Scientist: How does a nanobody grip a site made largely of strands, where backbone groups need hydrogen-bond partners and nonpolar side chains lie among polar ones? The target is a CENP-V/GFA domain-containing protein from Citrobacter.

Target: MWDHLIVSGNECLTEMTMSKVYTGGCLCGFIRFSAVAPKNPHTCSCSICQKHTGAYSVSWVEFDAQDVTWTGQGDKPAVWRSSDISSRAFCSHCGSSVGAIDDAPTVALLTGVFDEPQDEDLHAH

Starting nanobody: QLQLVESGGGLVQAGGSMRLSCAASRNIEKMIVGWHRQAPGKQRELVARILGDSTGYADSVKGRFTISRDNTKNTVYLQMNSLKVEDTAVYYCAAIDLDVKSLYWGQGTQVTVSS

This is the structural model for those sequences.
Amino acid sequence: MWDHLIVSGNECLTEMTMSKVYTGGCLCGFIRFSAVAPKNPHTCSCSICQKHTGAYSVSWVEFDAQDVTWTGQGDKPAVWRSSDISSRAFCSHCGSSVGAIDDAPTVALLTGVFDEPQDEDLHAH
Amino acid sequence: QLQLVESGGGLVQAGGSMRLSCAASRNIEKMIVGWHRQAPGKQRELVARILGDSTGYADSVKGRFTISRDNTKNTVYLQMNSLKVEDTAVYYCAAIDLDVKSLYWGQGTQVTVSS
């Protein structure tokens, strides 16, 4: 084991932390994001998810809001308030459904808008 | 692989100005670089980010903070004007390398705004 090979960094105030980054966006590219630390992947067939996306069932993955960076020309997506605690996010240019943004700072993103939607970390077992 | 070093923090009176610097150990021209802050007992929040010429800001700092980059020095700056007590936090530099899909963090610099 080489656990102590970085020991010279005892005074290293610049020690890096790396996380895998997941990227995606809307169909037209106006809304883009980078996100880390995916959690609680799940599917939902409730009526709000159905009306929001037009799909019978959709796959979601959640992130803490602080772990999502909006990087596209459109910055943050447009939102529509769907309940007392959540808003539905979409691209104002092309209409793509992107996610749901909660008041308790969680962002759920549709797995289909990721650049690599088949990534194992984005899906429930 | 990538080291980020924040500097420029300290104590400043409300209404004052301060500039933070984030020096990178290699070229960051194609990276998303951002400033995050975390006040005691609060969640970390993204304050500003830059990718190429595109910038974005948290609503709480728009019009007061400006992010900029000097690619010849591999350095990103956060100019903070009209500082408020609620801007008191540890400020962290972060960079996303889109080629390798990795996020890197600096160690943070304390900014304290006194009334």
């Amino acid at each position: 084991m080489w656990d102590h090979l970085i020991v010279s960094g005892n005074e290293c105030l610049t020690e890096m932390t790396m996380s895998k980054v997941y990227t995606g966006g809307c169909l037209c590219g106006f809304i883009r994001f980078s996100a880390v630390a995916p959690k609680n992947p799940h599917t939902c067939s409730c009526s709000i998810c159905q009306k929001h996306t037009g799909a019978y069932s959709v796959s979601w993955v959640e992130f803490d809001a602080q772990d999502v960076t909006w990087t596209g020309q459109g910055d943050k997506p447009a939102v529509w308030r769907s309940s007392d605690i959540s808003s539905r996010a979409f691209c104002s240019h092309c209409g793509s459904s992107v996610g749901a943004i909660d008041d308790a700072p969680t962002v759920a993103l549709l797995t289909g808008v990721f650049d690599e939607p088949q990534d194992e970390d984005l899906h429930a077992h | 692989q990538l080291q980020l070093v924040e500097s420029g923090g300290g104590l400043v009176q409300a209404g004052g100005s301060m500039r933070l610097s984030c020096a990178a150990s290699r070229n960051i021209e194609k990276m998303i670089v951002g400033w995050h802050r975390q006040a005691p007992g609060k969640q970390r929040e993204l304050v500003a980010r830059i990718l190429g010429d595109s910038t974005g800001y948290a609503d709480s700092v728009k019009g007061r903070f400006t992010i900029s980059r000097d690619n010849t020095k591999n350095t990103v700056y956060l100019q903070m004007n009209s500082l408020k007590v609620e801007d008191t936090a540890v400020y962290y530099c972060a960079a996303i390398d889109l080629d390798v899909k990795s996020l890197y963090w600096g160690q943070g610099t304390q900014v304290t705004v006194s009334s």

Colleague: Numbering each chain sequentially, the nanobody's CDR3 pairs with the backbone of target S19 and V21, while CDR1 and CDR2 face target T69 to D75. All structures and binding effects here come from computation, not measurement.

Scientist: In CDR3, L103 pairs backbones with target S19 and rests against target V36. What does L103->H do?

Colleague: It is predicted to bind worse. No reliable pose emerges, but a polar ring probably suits the valine less well.

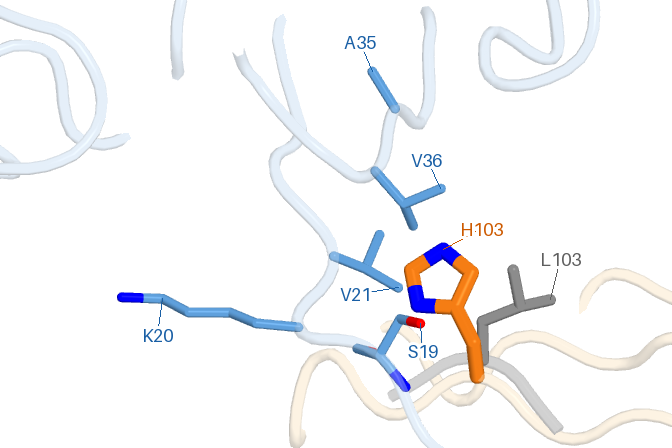
L103->H, overlaid on the earlier pose near target S19 and V36, with the old side chain gray, the new orange and target residues blue. Throughout, dashed lines are the polar contacts of just the one model drawn; a bond that most other predictions lack is treated as absent in the text.

Scientist: CDR3's K101 pairs backbones with target V21 and touches target V21 and T23. What about K101->M?

Colleague: That underperforms in silico. Its placement is uncertain; methionine is similarly long, so the missing charge may matter.

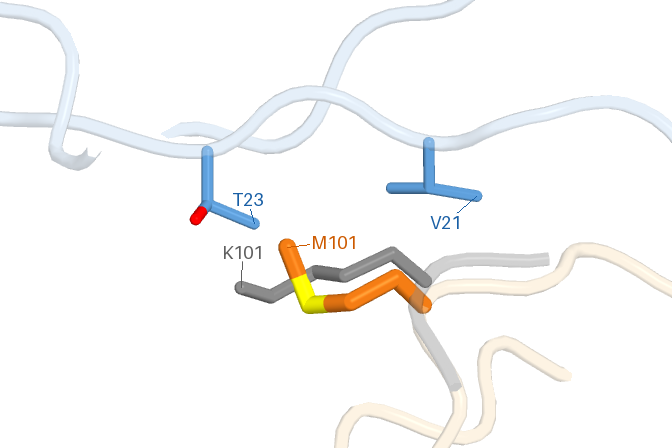
K101->M beside target V21 and T23.

Scientist: And Y104->H, where the CDR3 tyrosine lies against target M18?

Colleague: It is predicted to impair binding. The new contacts are unclear, though a smaller, more polar ring may cover methionine poorly.

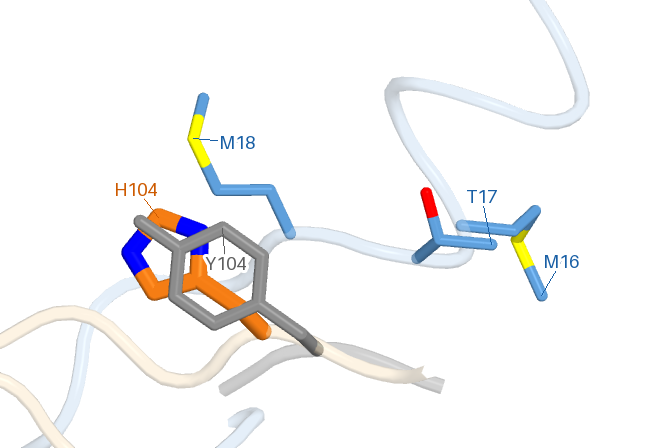
Y104->H near target T17 and M18.

Scientist: What if L103->G removes the side chain touching target V36?

Colleague: The design is predicted to bind worse and has no dependable pose. Glycine presumably sacrifices packing and loosens the paired backbone.

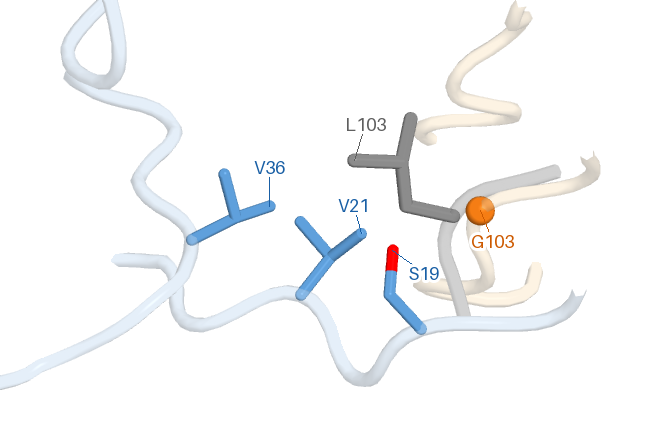
L103->G with target S19, V21 and V36.

Scientist: How does K101->Q fare, replacing the lysine against target V21 and T23?

Colleague: It is predicted to be harmful. The geometry is unresolved, but polarity without charge seems insufficient.

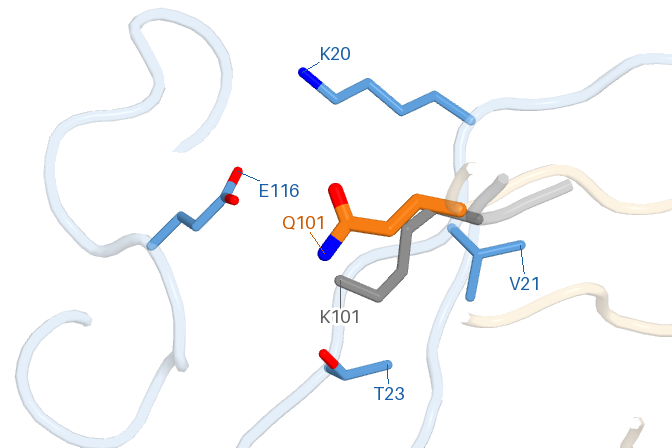
K101->Q near target V21, T23 and E116.

Scientist: CDR3's S102 only grazes target M18, S19 and V21. What happens with S102->M?

Colleague: The modelled interface improves, making this the best design so far. Methionine lies along target M18, S19 and K20, probably covering surface beyond serine's reach.

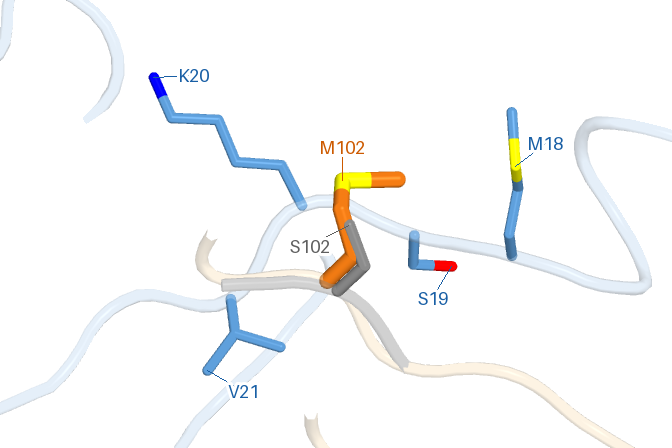
S102->M alongside target M18 to V21.

Scientist: With M102 kept, CDR2's R49 hydrogen-bonds to target W70's backbone and touches target T71. What of R49->N?

Colleague: Predicted binding is about the same, so arginine stays. Asparagine merely brushes target T69, but the pose shifts and binder I32, L46 and L51 gain contacts that may compensate.

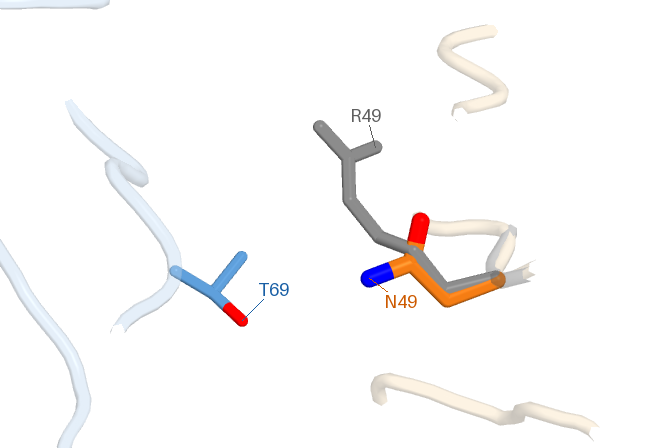
R49->N near target T69, with the old binder overlaid on the new pose.

Scientist: L51 in CDR2 has no steady target contact. What does L51->Y do?

Colleague: It is predicted to bind far better and is carried forward. Tyrosine meets target T71, probably offering it a broad, flat surface. The pose shifts: binder I32 moves from target T71 to T69, framework L46 engages target Q66, and binder R49 loses its bond to target W70.

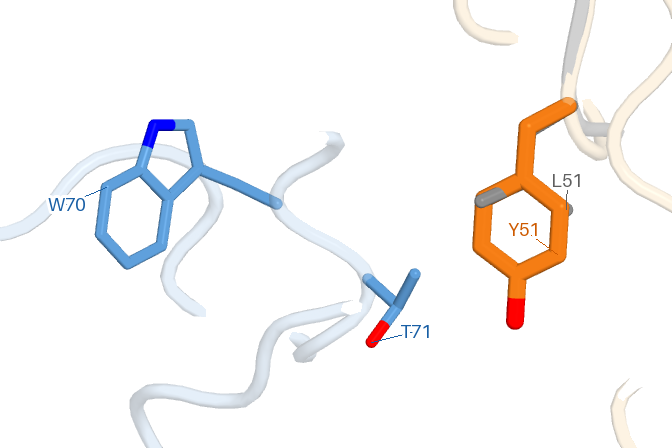
L51->Y by target W70 and T71, with the old binder overlaid on the new pose.

Scientist: Binder R49 now leans on target T69. What about R49->K?

Colleague: It underperforms in silico. Lysine hydrogen-bonds to target T69 and the backbone of target V68, while binder L103 trades packing on target V36 for S19. These mixed changes don't clearly explain the result.

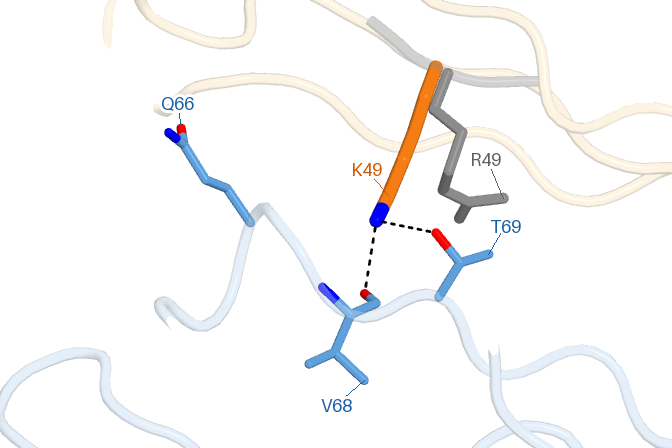
R49->K with target Q66, V68 and T69.

Scientist: CDR1's I32 also rests on target T69. And I32->H?

Colleague: The modelled interface deteriorates sharply. Histidine finds no steady partner, and in the shifted pose binder L46 and R49 release target Q66 and T69, though other framework contacts form. The position seems to favor a nonpolar side chain.

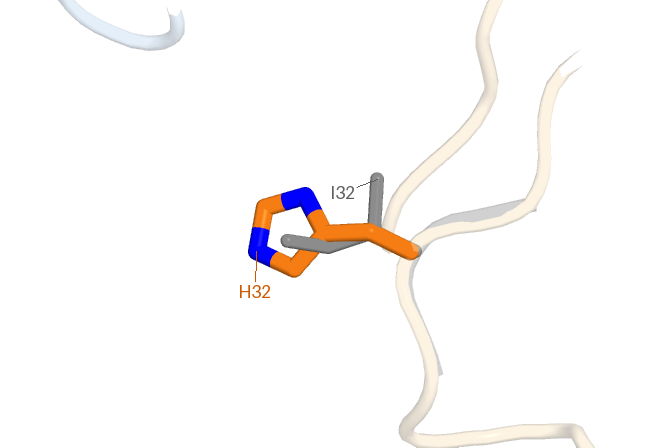
I32->H, with the old binder overlaid on the new pose and no target residue close enough to draw.

Scientist: What if Y104->W enlarges the ring against target M18?

Colleague: That is predicted to be harmless, without a gain, so tyrosine stays. Tryptophan touches the same methionine, suggesting either large ring serves.

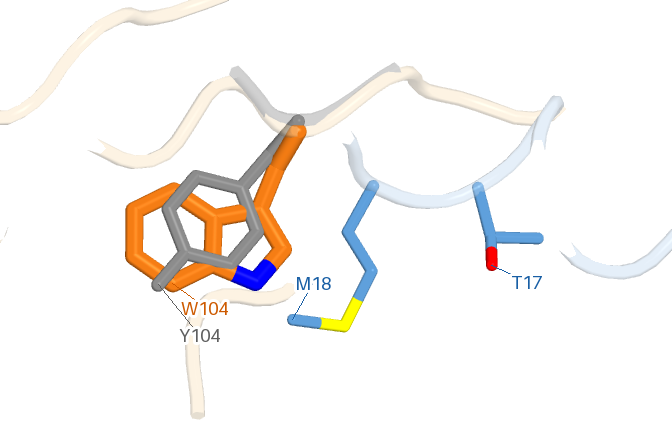
Y104->W beside target T17 and M18.

Scientist: CDR3's I96 sits against target V21. How does I96->W fare?

Colleague: It is predicted to bind far worse. There is no trustworthy pose, but tryptophan may be too bulky for this space.

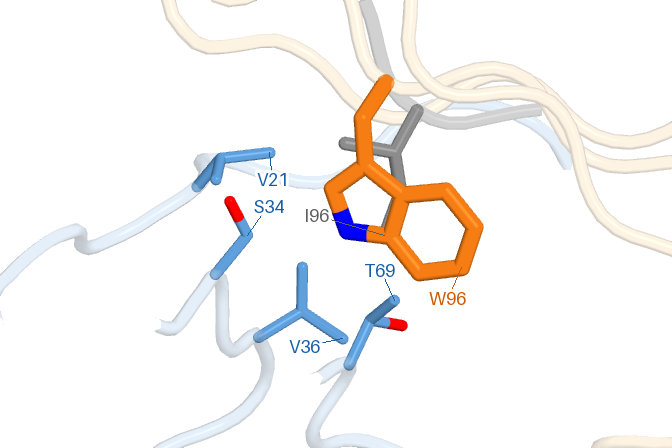
I96->W among target V21, S34, V36 and T69.

Scientist: Binder M102 currently covers target M18 and S19. What about M102->L?

Colleague: Predicted binding hardly changes, and methionine remains. Leucine only skims target M18 to V21, so nonpolar character may count more than close packing.

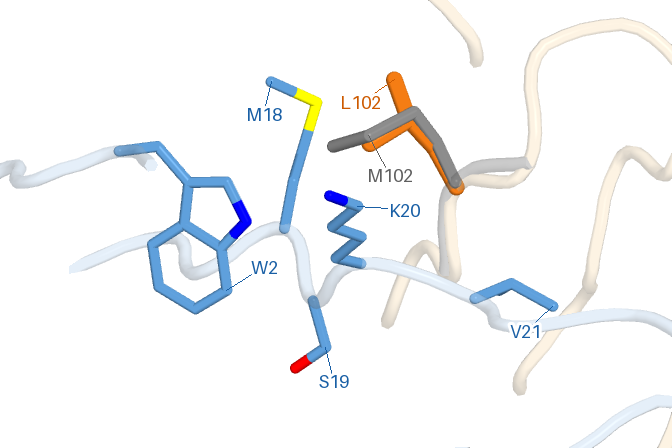
M102->L near target W2 and M18 to V21.

Scientist: And K101->L, at the lysine contacting target V21 and T23?

Colleague: It is predicted to impair binding severely. The pose shifts, and leucine keeps the backbone bond and packing with target V21 but loses T23. Together with methionine and glutamine, this suggests a need for both reach and positive charge, although the lysine shows no salt bridge.

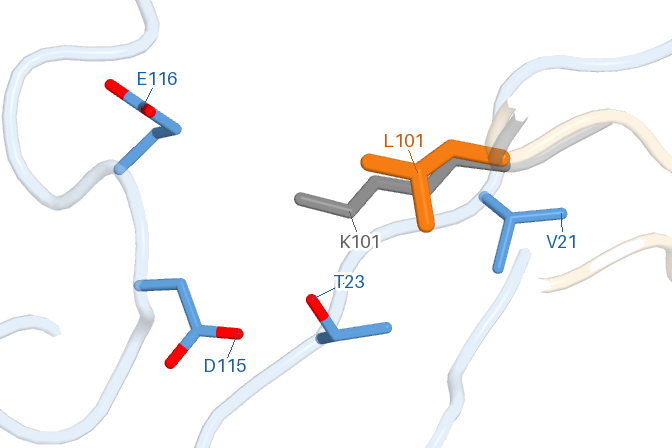
K101->L with target V21, T23, D115 and E116.

Scientist: What does I32->N do to the isoleucine's contact with target T69?

Colleague: The design is predicted to bind much worse. Asparagine both touches and hydrogen-bonds to that threonine, so contacts alone don't explain it. As with histidine, burying a polar group may be costly.

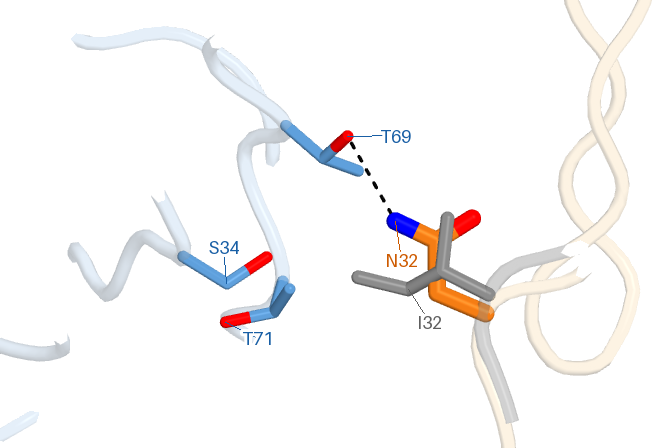
I32->N near target S34, T69 and T71.

Scientist: Suppose M102->E replaces the methionine along target M18 and S19?

Colleague: That mutation is predicted to be harmful. Glutamate only grazes target V21, and binder L103 and Y104 lose target V36 and M18, despite some neighboring gains. A carboxylate probably prefers water to this surface.

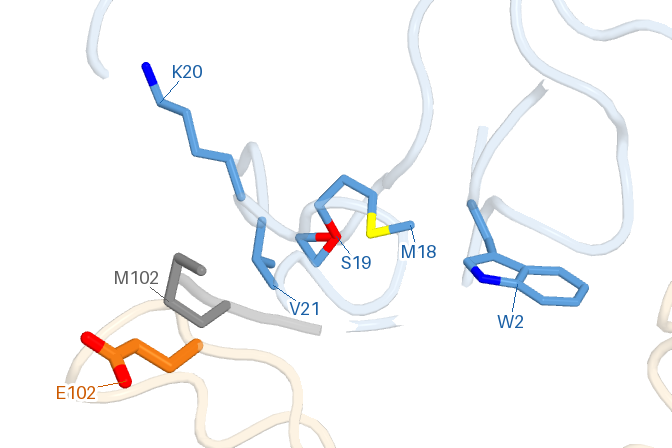
M102->E beside target M18 to V21.

Scientist: Binder Y51 lies against target T71. What happens with Y51->R?

Colleague: The modelled interface deteriorates greatly. Arginine makes no lasting contact, binder I32 slips back to target T71, and binder L46 leaves target Q66. The ring may have stabilized the pose.

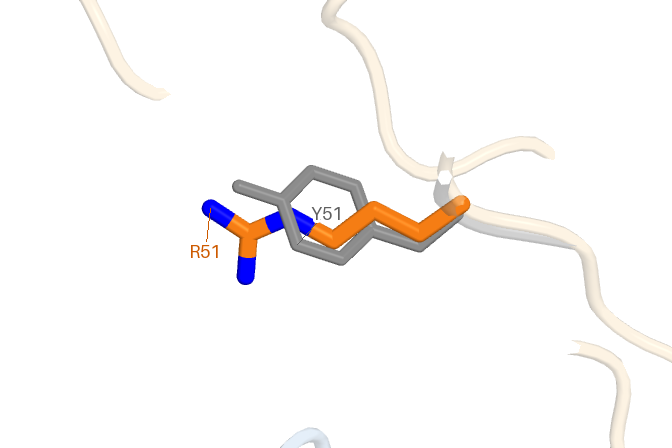
Y51->R, with the old binder overlaid on the new pose and no target residue within drawing range.

Scientist: CDR2's S54 has no steady partner on the target. And S54->R?

Colleague: It outperforms in silico and becomes the best design so far. Arginine hydrogen-bonds to the backbones of target W70 and G72, and lies against target D75, forming a salt bridge. Its length and charge likely suit this loop's carbonyls and carboxylate.

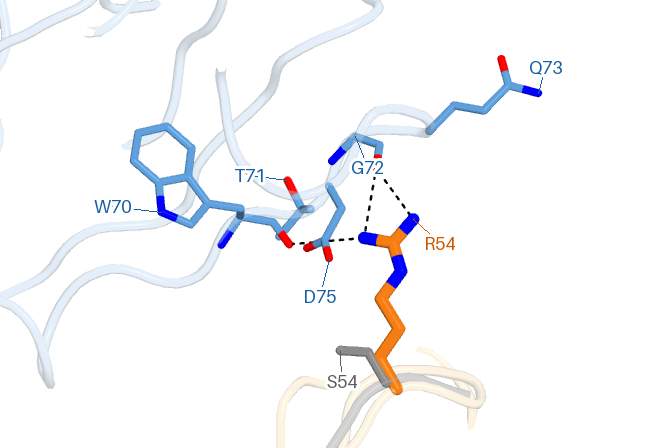
S54->R with target W70, G72 and D75.

Scientist: With R54 in place, what about Y51->I, replacing the ring on target T71?

Colleague: It is predicted to bind far worse. Isoleucine still touches that threonine, but binder I32 moves off target T69 and binder L46 loses target Q66, despite new polar contacts from binder R49 and R54. Given leucine and arginine too, aromatic shape appears important.

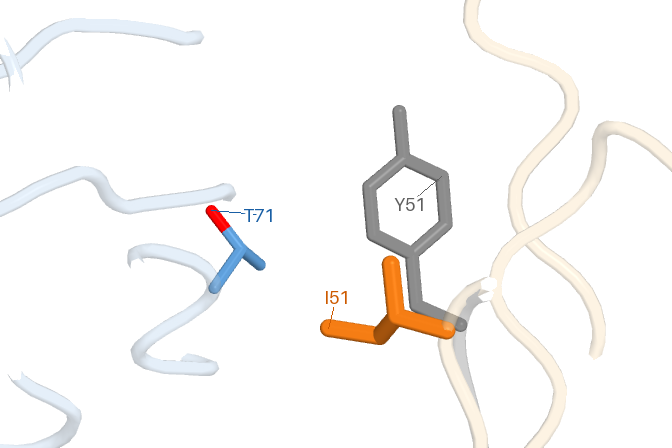
Y51->I at target T71, with the old binder overlaid on the new pose.

Scientist: Which design comes out best overall?

Colleague: L51->Y + S54->R + S102->M, which is predicted to bind far better than the start and has a confidently modelled interface.

Its sequence: QLQLVESGGGLVQAGGSMRLSCAASRNIEKMIVGWHRQAPGKQRELVARIYGDRTGYADSVKGRFTISRDNTKNTVYLQMNSLKVEDTAVYYCAAIDLDVKMLYWGQGTQVTVSS

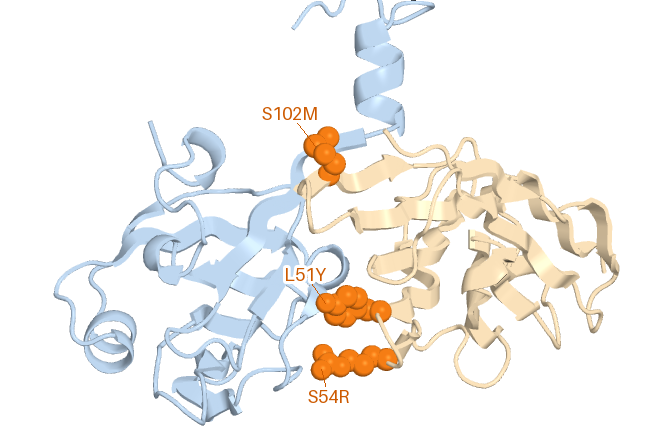
The whole complex, with the target pale blue, the binder pale orange and L51->Y + S54->R + S102->M as orange spheres.

Scientist: So what does this target want from a binder?

Colleague: The predictions favor a grip on two patches. At one, binder K101, L103 and W105 pair backbones with target V21, S19 and T17. The preferred binder side chains there are isoleucine at 96, lysine at 101, methionine or leucine at 102, leucine at 103 and a large aromatic at 104.

At the other, they favor nonpolar I32 against target T69, aromatic Y51 against target T71, and long, positive R54 reaching target D75 and the nearby backbone. Framework L46 holds target Q66. Binder R49 adds hydrogen bonds, though asparagine was tolerated there in an earlier design.

On the binder, the predictions argue against polar replacements at 32, great bulk at 96, neutral residues at 101, negative charge at 102, glycine at 103, histidine at 103 or 104, lysine at 49, and giving up the ring at 51.